# Nanobody substitutions against the toxin YoeB

Target, the toxin YoeB: MQPKFSDHAWEDYLYWHETDRKQVKRINALIEDIRRHPFEGIGKPEPLKHQLSGFWSRRIDDRHRLVYAVDGDDILIAQCRDHY

Starting nanobody (both chains are numbered sequentially): QVQLQESGGGLVQPGSSLRLSCAASGFTFSEYYMHWVRQAPGKGPEWVSLILADGLITNYATSVKGRFSISRDNPSKTLYLQMNSLRPEDSAVYYCARDKGKRLGIGGSIDFDYRGQGTQVTVSS

Structure prediction before any mutation:
Amino acid sequence: MQPKFSDHAWEDYLYWHETDRKQVKRINALIEDIRRHPFEGIGKPEPLKHQLSGFWSRRIDDRHRLVYAVDGDDILIAQCRDHY
Amino acid sequence: QVQLQESGGGLVQPGSSLRLSCAASGFTFSEYYMHWVRQAPGKGPEWVSLILADGLITNYATSVKGRFSISRDNPSKTLYLQMNSLRPEDSAVYYCARDKGKRLGIGGSIDFDYRGQGTQVTVSS
């Protein structure tokens, strides 16, 4: 499985590189875990509902989520900052 | 000022296709997530589709999955909805709507700040 970052997800990822490298390590670990088991594992995987059905979240921390979808052999990463 | 103008609606028979367009102006179109929403007479609004700012990620209501395709052309500031295999229950006014934020709401709520005047789609036998 290959991760593909949306423009906003990439901005989030760069934000963490500039402000908190521990969050980058956490996000990398979450992505690697998704590659092995997309819908279970670390970060309390939860499916999103209603108009976001097909997306999943994993917890980066109490405030921040990694939001993704699996499309064939790709992991589409929508955002990795905030959860509002 | 932000403006969204839908076009491409019409009266068609079941099984037909239509392509809706939404011309955007007054804002940086490429920075915003966009939606299609529809409203049939006497009913509440129904979310139809979402496309993220770069067009990479899309999503659809279950009722239209496999039949409708959302796309965008950021250089021309235009949002599209290709509607295939139309059914009478697809009859509605269709609106394009700008997402209020740059983030997907984890709680599942959609929050729009602007929509257009709508374009009427009528599918009748």

Every structure and binding outcome here was computed, not measured.

## Step 1: E31L

The predicted binding call for E31L was a loss. Glu31, in the binder's CDR1, had no stable contact with YoeB, and the leucine variant could not be placed with confidence, so the contacts did not explain the result. The starting design remained the incumbent, the best so far.

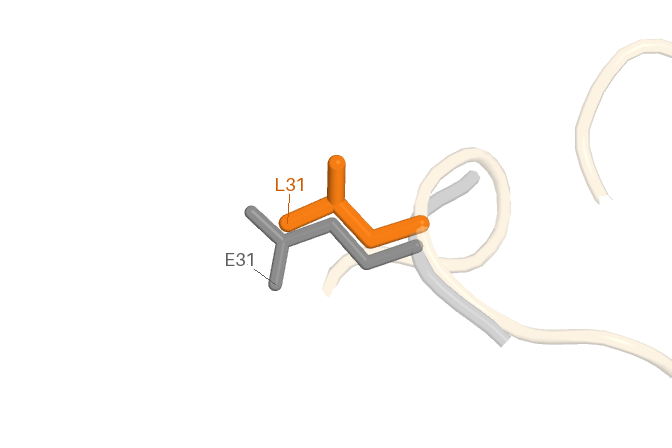
E31L, with the old side chain gray and the new one orange; target residues, blue in other close-ups, are too distant to appear. In every panel, a dashed line is a polar contact in that particular model; only those that persist from model to model count as bonds in the text.

## Step 2: S109E

With S109E in the sequence, predicted affinity was essentially unchanged. Neither serine nor glutamate at this CDR3 position engaged the target consistently, which may be why the added charge mattered little. The substitution was not kept.

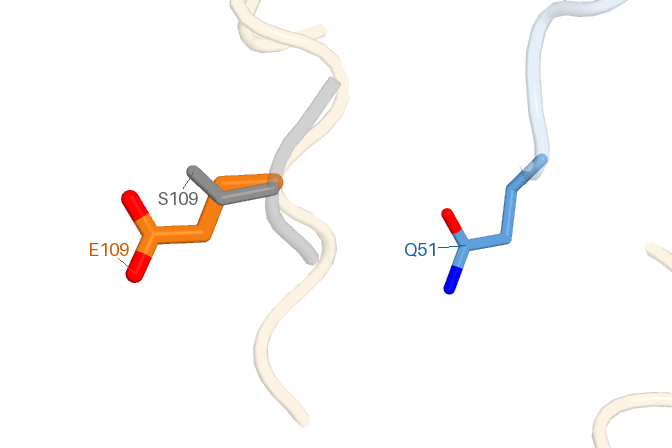
S109E, shown with target Gln51.

## Step 3: D54H

D54H appeared highly detrimental to modelled binding. In CDR2, Asp54 had rested against target Ser6 and Asp7 and hydrogen-bonded to the Asp7 backbone, despite the two nearby negative charges. Histidine removed that charge pairing but left no reliable binding arrangement. The short aspartate's fit and hydrogen bond probably outweighed any repulsion, and the incumbent stood.

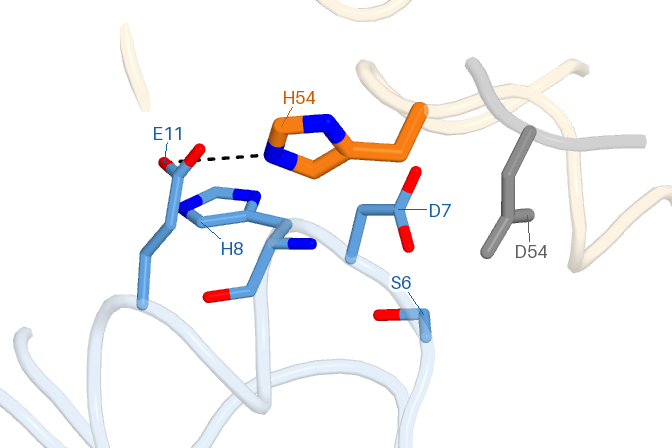
D54H beside target Ser6, Asp7, His8 and Glu11.

## Step 4: L104S

For L104S, the computed call was a large loss. Leu104 in CDR3 had packed against target Leu52 and Phe55, while its backbone hydrogen-bonded to target Gln79. The variant's position on YoeB was uncertain, but a small, polar serine is presumably poor cover for that hydrophobic surface. Leucine stayed.

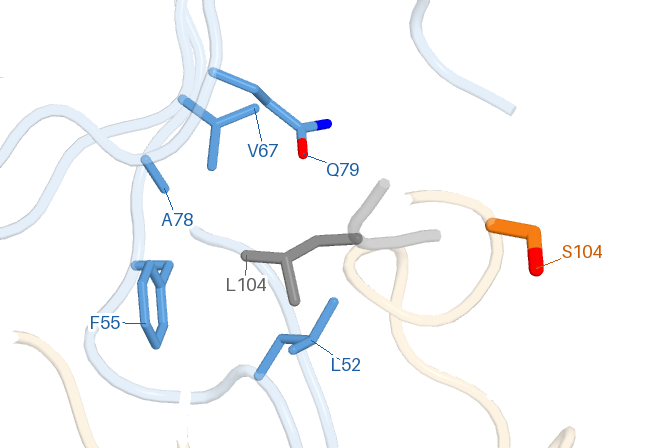
L104S laid onto the earlier design's pose, with target Leu52, Phe55, Val67, Ala78 and Gln79.

## Step 5: A53N

Once A53N was in place, predicted affinity was higher. Ala53 in CDR2 had made no lasting contact, whereas the longer, polar asparagine brushed Asp7 and His8 in a target helix. Such light contact offered only a partial explanation. This variant became the incumbent.

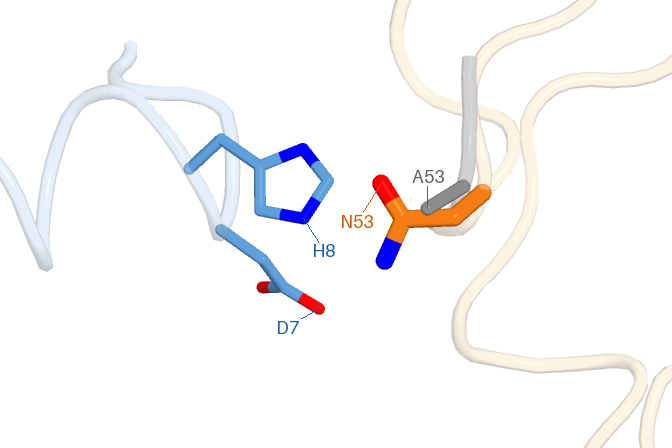
A53N near target Asp7 and His8.

## Step 6: D99P, G105Y and S109E

Together, the CDR3 substitutions D99P, G105Y and S109E appeared beneficial to predicted binding. Position 99 had no regular target partner before or after. Gly105 had only grazed target Gln51, Leu52 and Tyr84, whereas Tyr105 packed against Tyr84. Position 109 exchanged a backbone hydrogen bond to target Gln51 for packing against target His50. Nearby, binder Ile106 reached target Leu52, and the backbone of binder Ile110 bonded to Gln51.

Adding proline and removing glycine may have steadied the loop, but no single substitution could be credited, and S109E alone had been neutral in the starting design. All three were carried forward.

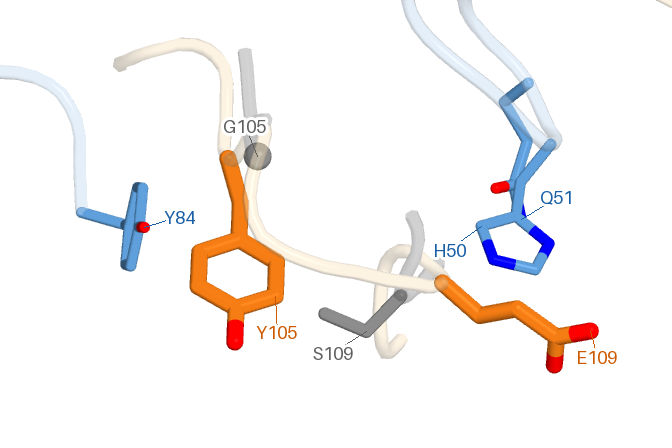
G105Y and S109E with target His50, Gln51 and Tyr84.

## Step 7: R103S

The predicted call for R103S was a heavy loss. Arg103 in CDR3 had formed salt bridges with target Asp12 and Asp82, lain against Gln79 and hydrogen-bonded to the Arg81 backbone. Serine offered only a hydrogen bond to Asp82, and contacts elsewhere rearranged. It probably lacked both the reach and the positive charge suited to this acidic site, so arginine was retained.

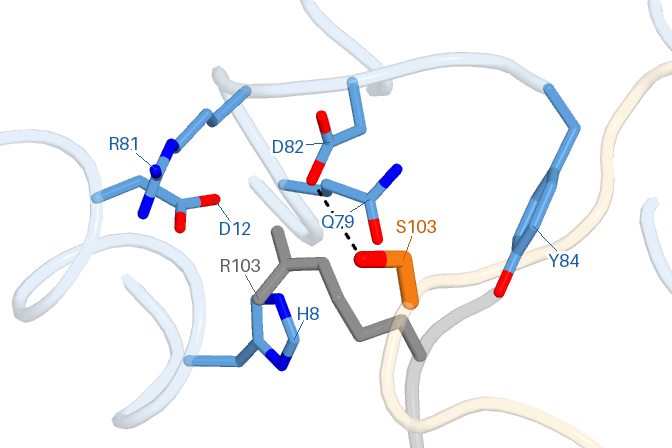
R103S among target Asp12, Gln79, Arg81 and Asp82.

## Step 8: I57V

With I57V, expected affinity was lower. Ile57 in CDR2 had covered target Phe55, Leu76 and Ala78. Valine, one carbon smaller, no longer reached Ala78. Binder Leu56 picked up contact with Leu76, but this hydrophobic patch seemed to prefer the fuller isoleucine, which stayed.

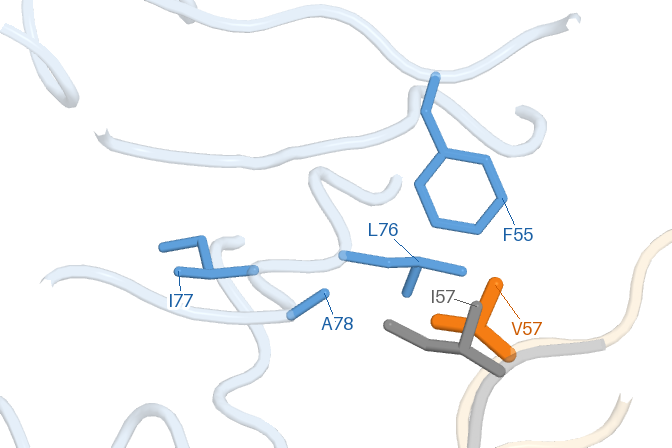
I57V facing target Phe55, Leu76, Ile77 and Ala78.

## Step 9: L56I

L56I appeared detrimental to computed binding. Leu56 in CDR2 had leaned on target Lys4 and Ser6, and isoleucine held neither contact. In CDR3, Ile106 and Ile110 also lost contacts, although Leu104 gained one. Isoleucine has leucine's size but branches closer to the backbone, suggesting that shape mattered. The incumbent was unchanged.

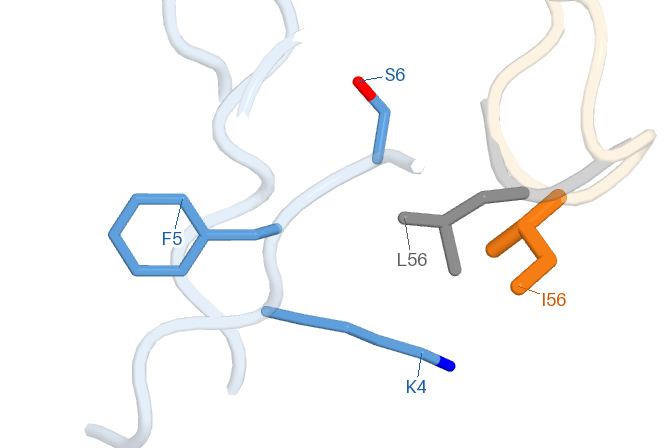
L56I alongside target Lys4, Phe5 and Ser6.

## Step 10: Y33D

The modelled binding call for Y33D was a gain. Tyr33 in CDR1 had packed against and hydrogen-bonded to target His8, while aspartate made no persistent contact. Elsewhere, binder Leu50 met target Gln51, and binder Leu104 left target Leu52. These changes did not readily explain the improvement. The variant became the incumbent.

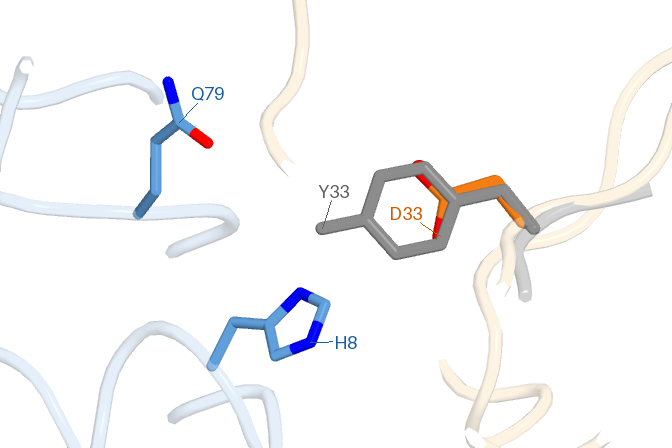
Y33D with target His8 and Gln79.

## Step 11: Y105V

Once Y105V was introduced, predicted affinity fell. By now Tyr105 in CDR3 only skimmed target Leu52. Valine packed against target Tyr84 and made a backbone hydrogen bond to target Gln51, but binder Leu50, Glu109 and Ile110 lost contacts with target His50 or Gln51. The local gain may have come at its neighbours' expense, and tyrosine was kept.

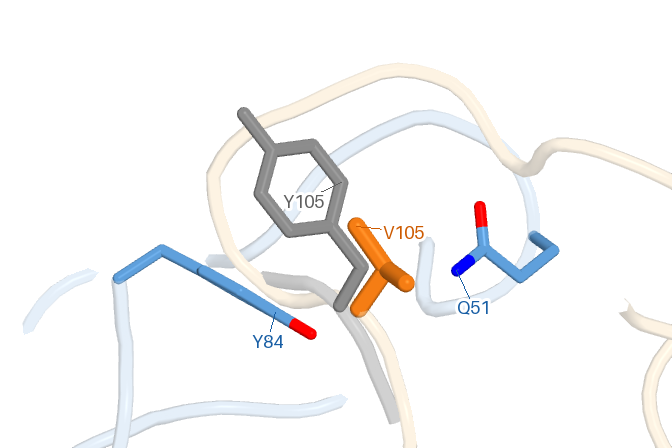
Y105V with target Gln51 and Tyr84.

## Step 12: E31Y, L50I and L52Y

The combination of E31Y, L50I and L52Y appeared strongly detrimental to predicted binding. In CDR1, position 31 lost its faint touch on target His8, and in CDR2, position 50 lost its packing against target Gln51. Binder Leu52 had contacted target Ala78, and the larger tyrosine also reached Ser6 and His8.

The nanobody shifted, costing its Asp54, Asn59 and Arg103 some packing. The added bulk may have displaced it, though the substitutions were not separated here. None was kept.

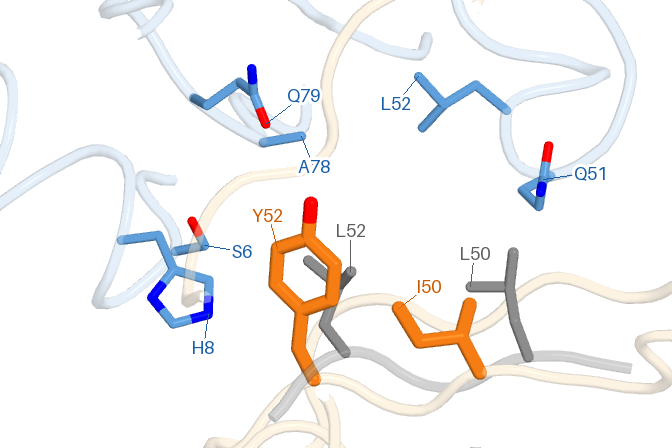
L52Y and L50I with target Ser6, His8, Gln51 and Ala78.

## Step 13: L50Y

The computed call for L50Y was a large loss. Leu50 had sat against target Gln51, whereas tyrosine contacted target Leu52 and Phe55 instead. Those hydrophobic contacts did not compensate, perhaps because the ring fitted poorly or the Gln51 contact mattered more. The incumbent held.

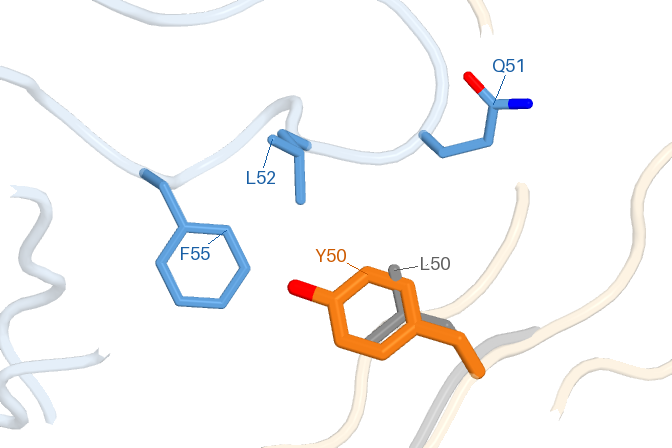
L50Y beside target Gln51, Leu52 and Phe55.

## Step 14: L50I

With L50I alone, modelled affinity was lower. Isoleucine scarcely reached target Gln51, although binder Asp33 and Arg103 gained hydrogen bonds to target His8 and Gln79, respectively. Both replacements tried at position 50 had weakened the Gln51 packing, suggesting a preference for leucine's shape. Leucine remained.

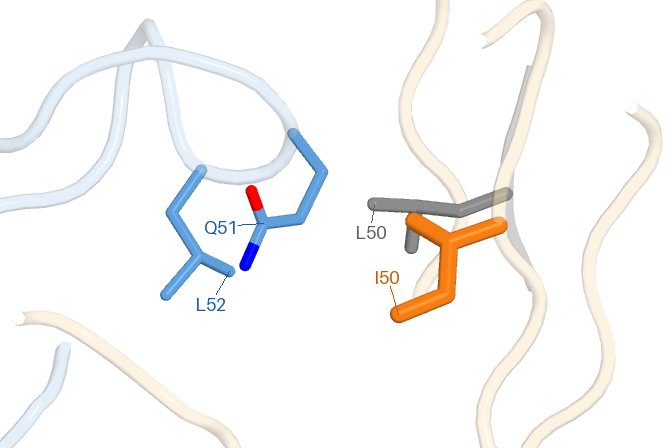
L50I near target Gln51 and Leu52.

## Step 15: L50I, E109D and I110S

As a group, L50I, E109D and I110S appeared detrimental to computed binding. Ile50 again only grazed target Gln51. The shorter Asp109 moved from target His50 to Gln51. Ser110 kept the backbone hydrogen bond to Gln51 and added one from its side chain, but lost isoleucine's packing against target Gln51 and Leu52. Since L50I was unfavorable alone, the effects of the other two were unresolved. The group was dropped.

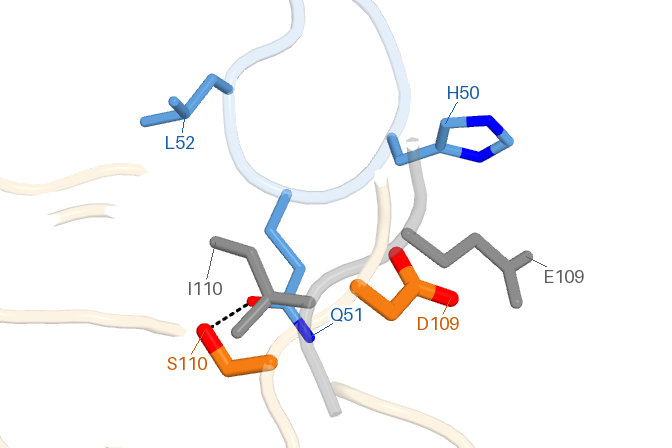
I110S and E109D with target His50, Gln51 and Leu52.

## Step 16: N53S

The predicted call for N53S was no real change. Serine gave up asparagine's marginal contacts with target Asp7 and His8, so these probably did not account for the earlier gain over alanine. A small polar residue might be enough here. The incumbent kept Asn53.

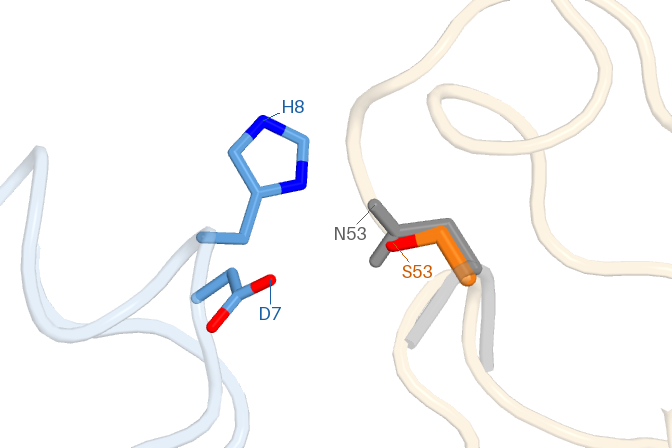
N53S near target Asp7 and His8.

## Step 17: N53S, G107D and I110V

With N53S, G107D and I110V in the sequence, expected affinity stayed about level. Ser53 lightly touched target His8. In CDR3, Gly107 had lacked a stable partner, while Asp107 hydrogen-bonded to target His83 and, backbone to backbone, to Tyr84. Val110 still packed against target Gln51 but lost the backbone bond to it and the contact with target Leu52. Other contacts came and went, so gains and losses may have cancelled. The incumbent stayed.

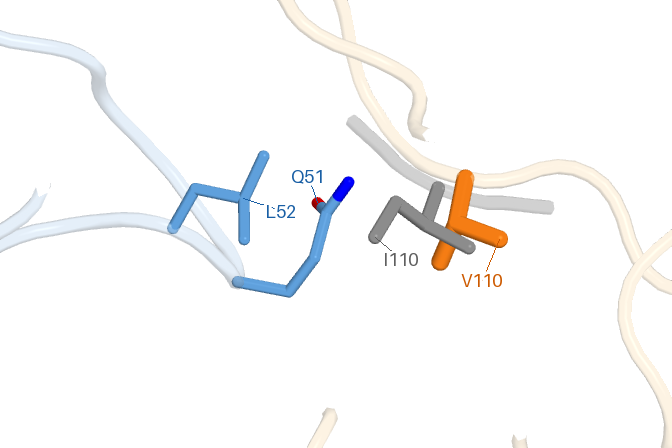
I110V with target Gln51 and Leu52.

## Step 18: R103S

R103S, now tried with Asp33 present, appeared detrimental to predicted binding. Arg103 had formed a salt bridge with target Asp12, packed against Gln79 and His83, and bonded to the Arg81 backbone. Serine merely brushed Gln79. The penalty was milder than before, possibly because this incumbent had no salt bridge to target Asp82 to lose. Arginine was retained.

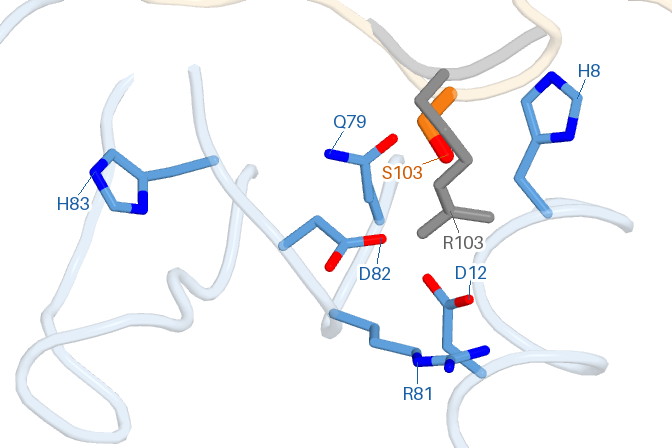
R103S among target Asp12, Gln79, Arg81 and His83.

## The best design

The incumbent from step 10 finished best, with predicted binding far better than the start's. It carried Y33D, A53N, D99P, G105Y and S109E.

Final sequence: QVQLQESGGGLVQPGSSLRLSCAASGFTFSEYDMHWVRQAPGKGPEWVSLILNDGLITNYATSVKGRFSISRDNPSKTLYLQMNSLRPEDSAVYYCARPKGKRLYIGGEIDFDYRGQGTQVTVSS

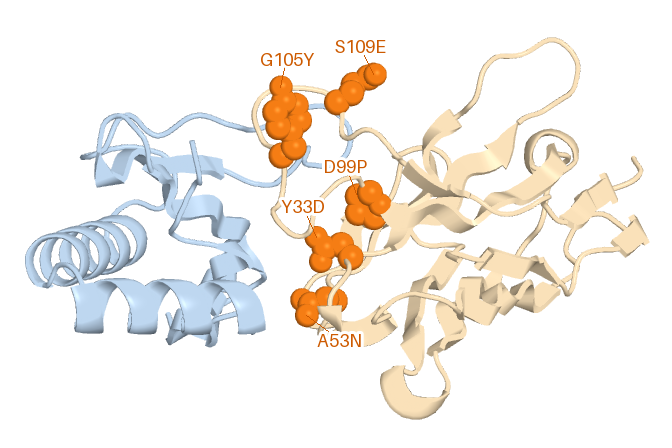
The final complex, with YoeB pale blue, the nanobody pale orange and side chains that differ from the start as orange spheres.

## What YoeB wants from a binder

The predictions favored closely fitting aliphatic side chains: binder Leu50 against target Gln51, Leu56 against target Ser6, and Ile57 across target Phe55, Leu76 and Ala78. Leucine was also much preferred to serine at binder position 104. The favored polar anchors were a short Asp54, bonding to the backbone of target Asp7, and a long, positive Arg103, pairing with target Asp12.

Binder Asn59, Glu109 and Ile110 engaged the target loop from His50 to Ser53, and Ile106 covered target Leu48, Arg65 and Val67, although their individual value was not established. In the binder, the predictions also preferred Asp33, Tyr105, Glu31 and a small polar residue at 53, despite little direct contact.

They argued against trimming binder positions 57, 103 or 104, swapping leucine for isoleucine at 50 or 56, and placing tyrosine at 50 or histidine at 54. New contacts alone were a poor guide, since several variants added them and still had weaker predicted binding.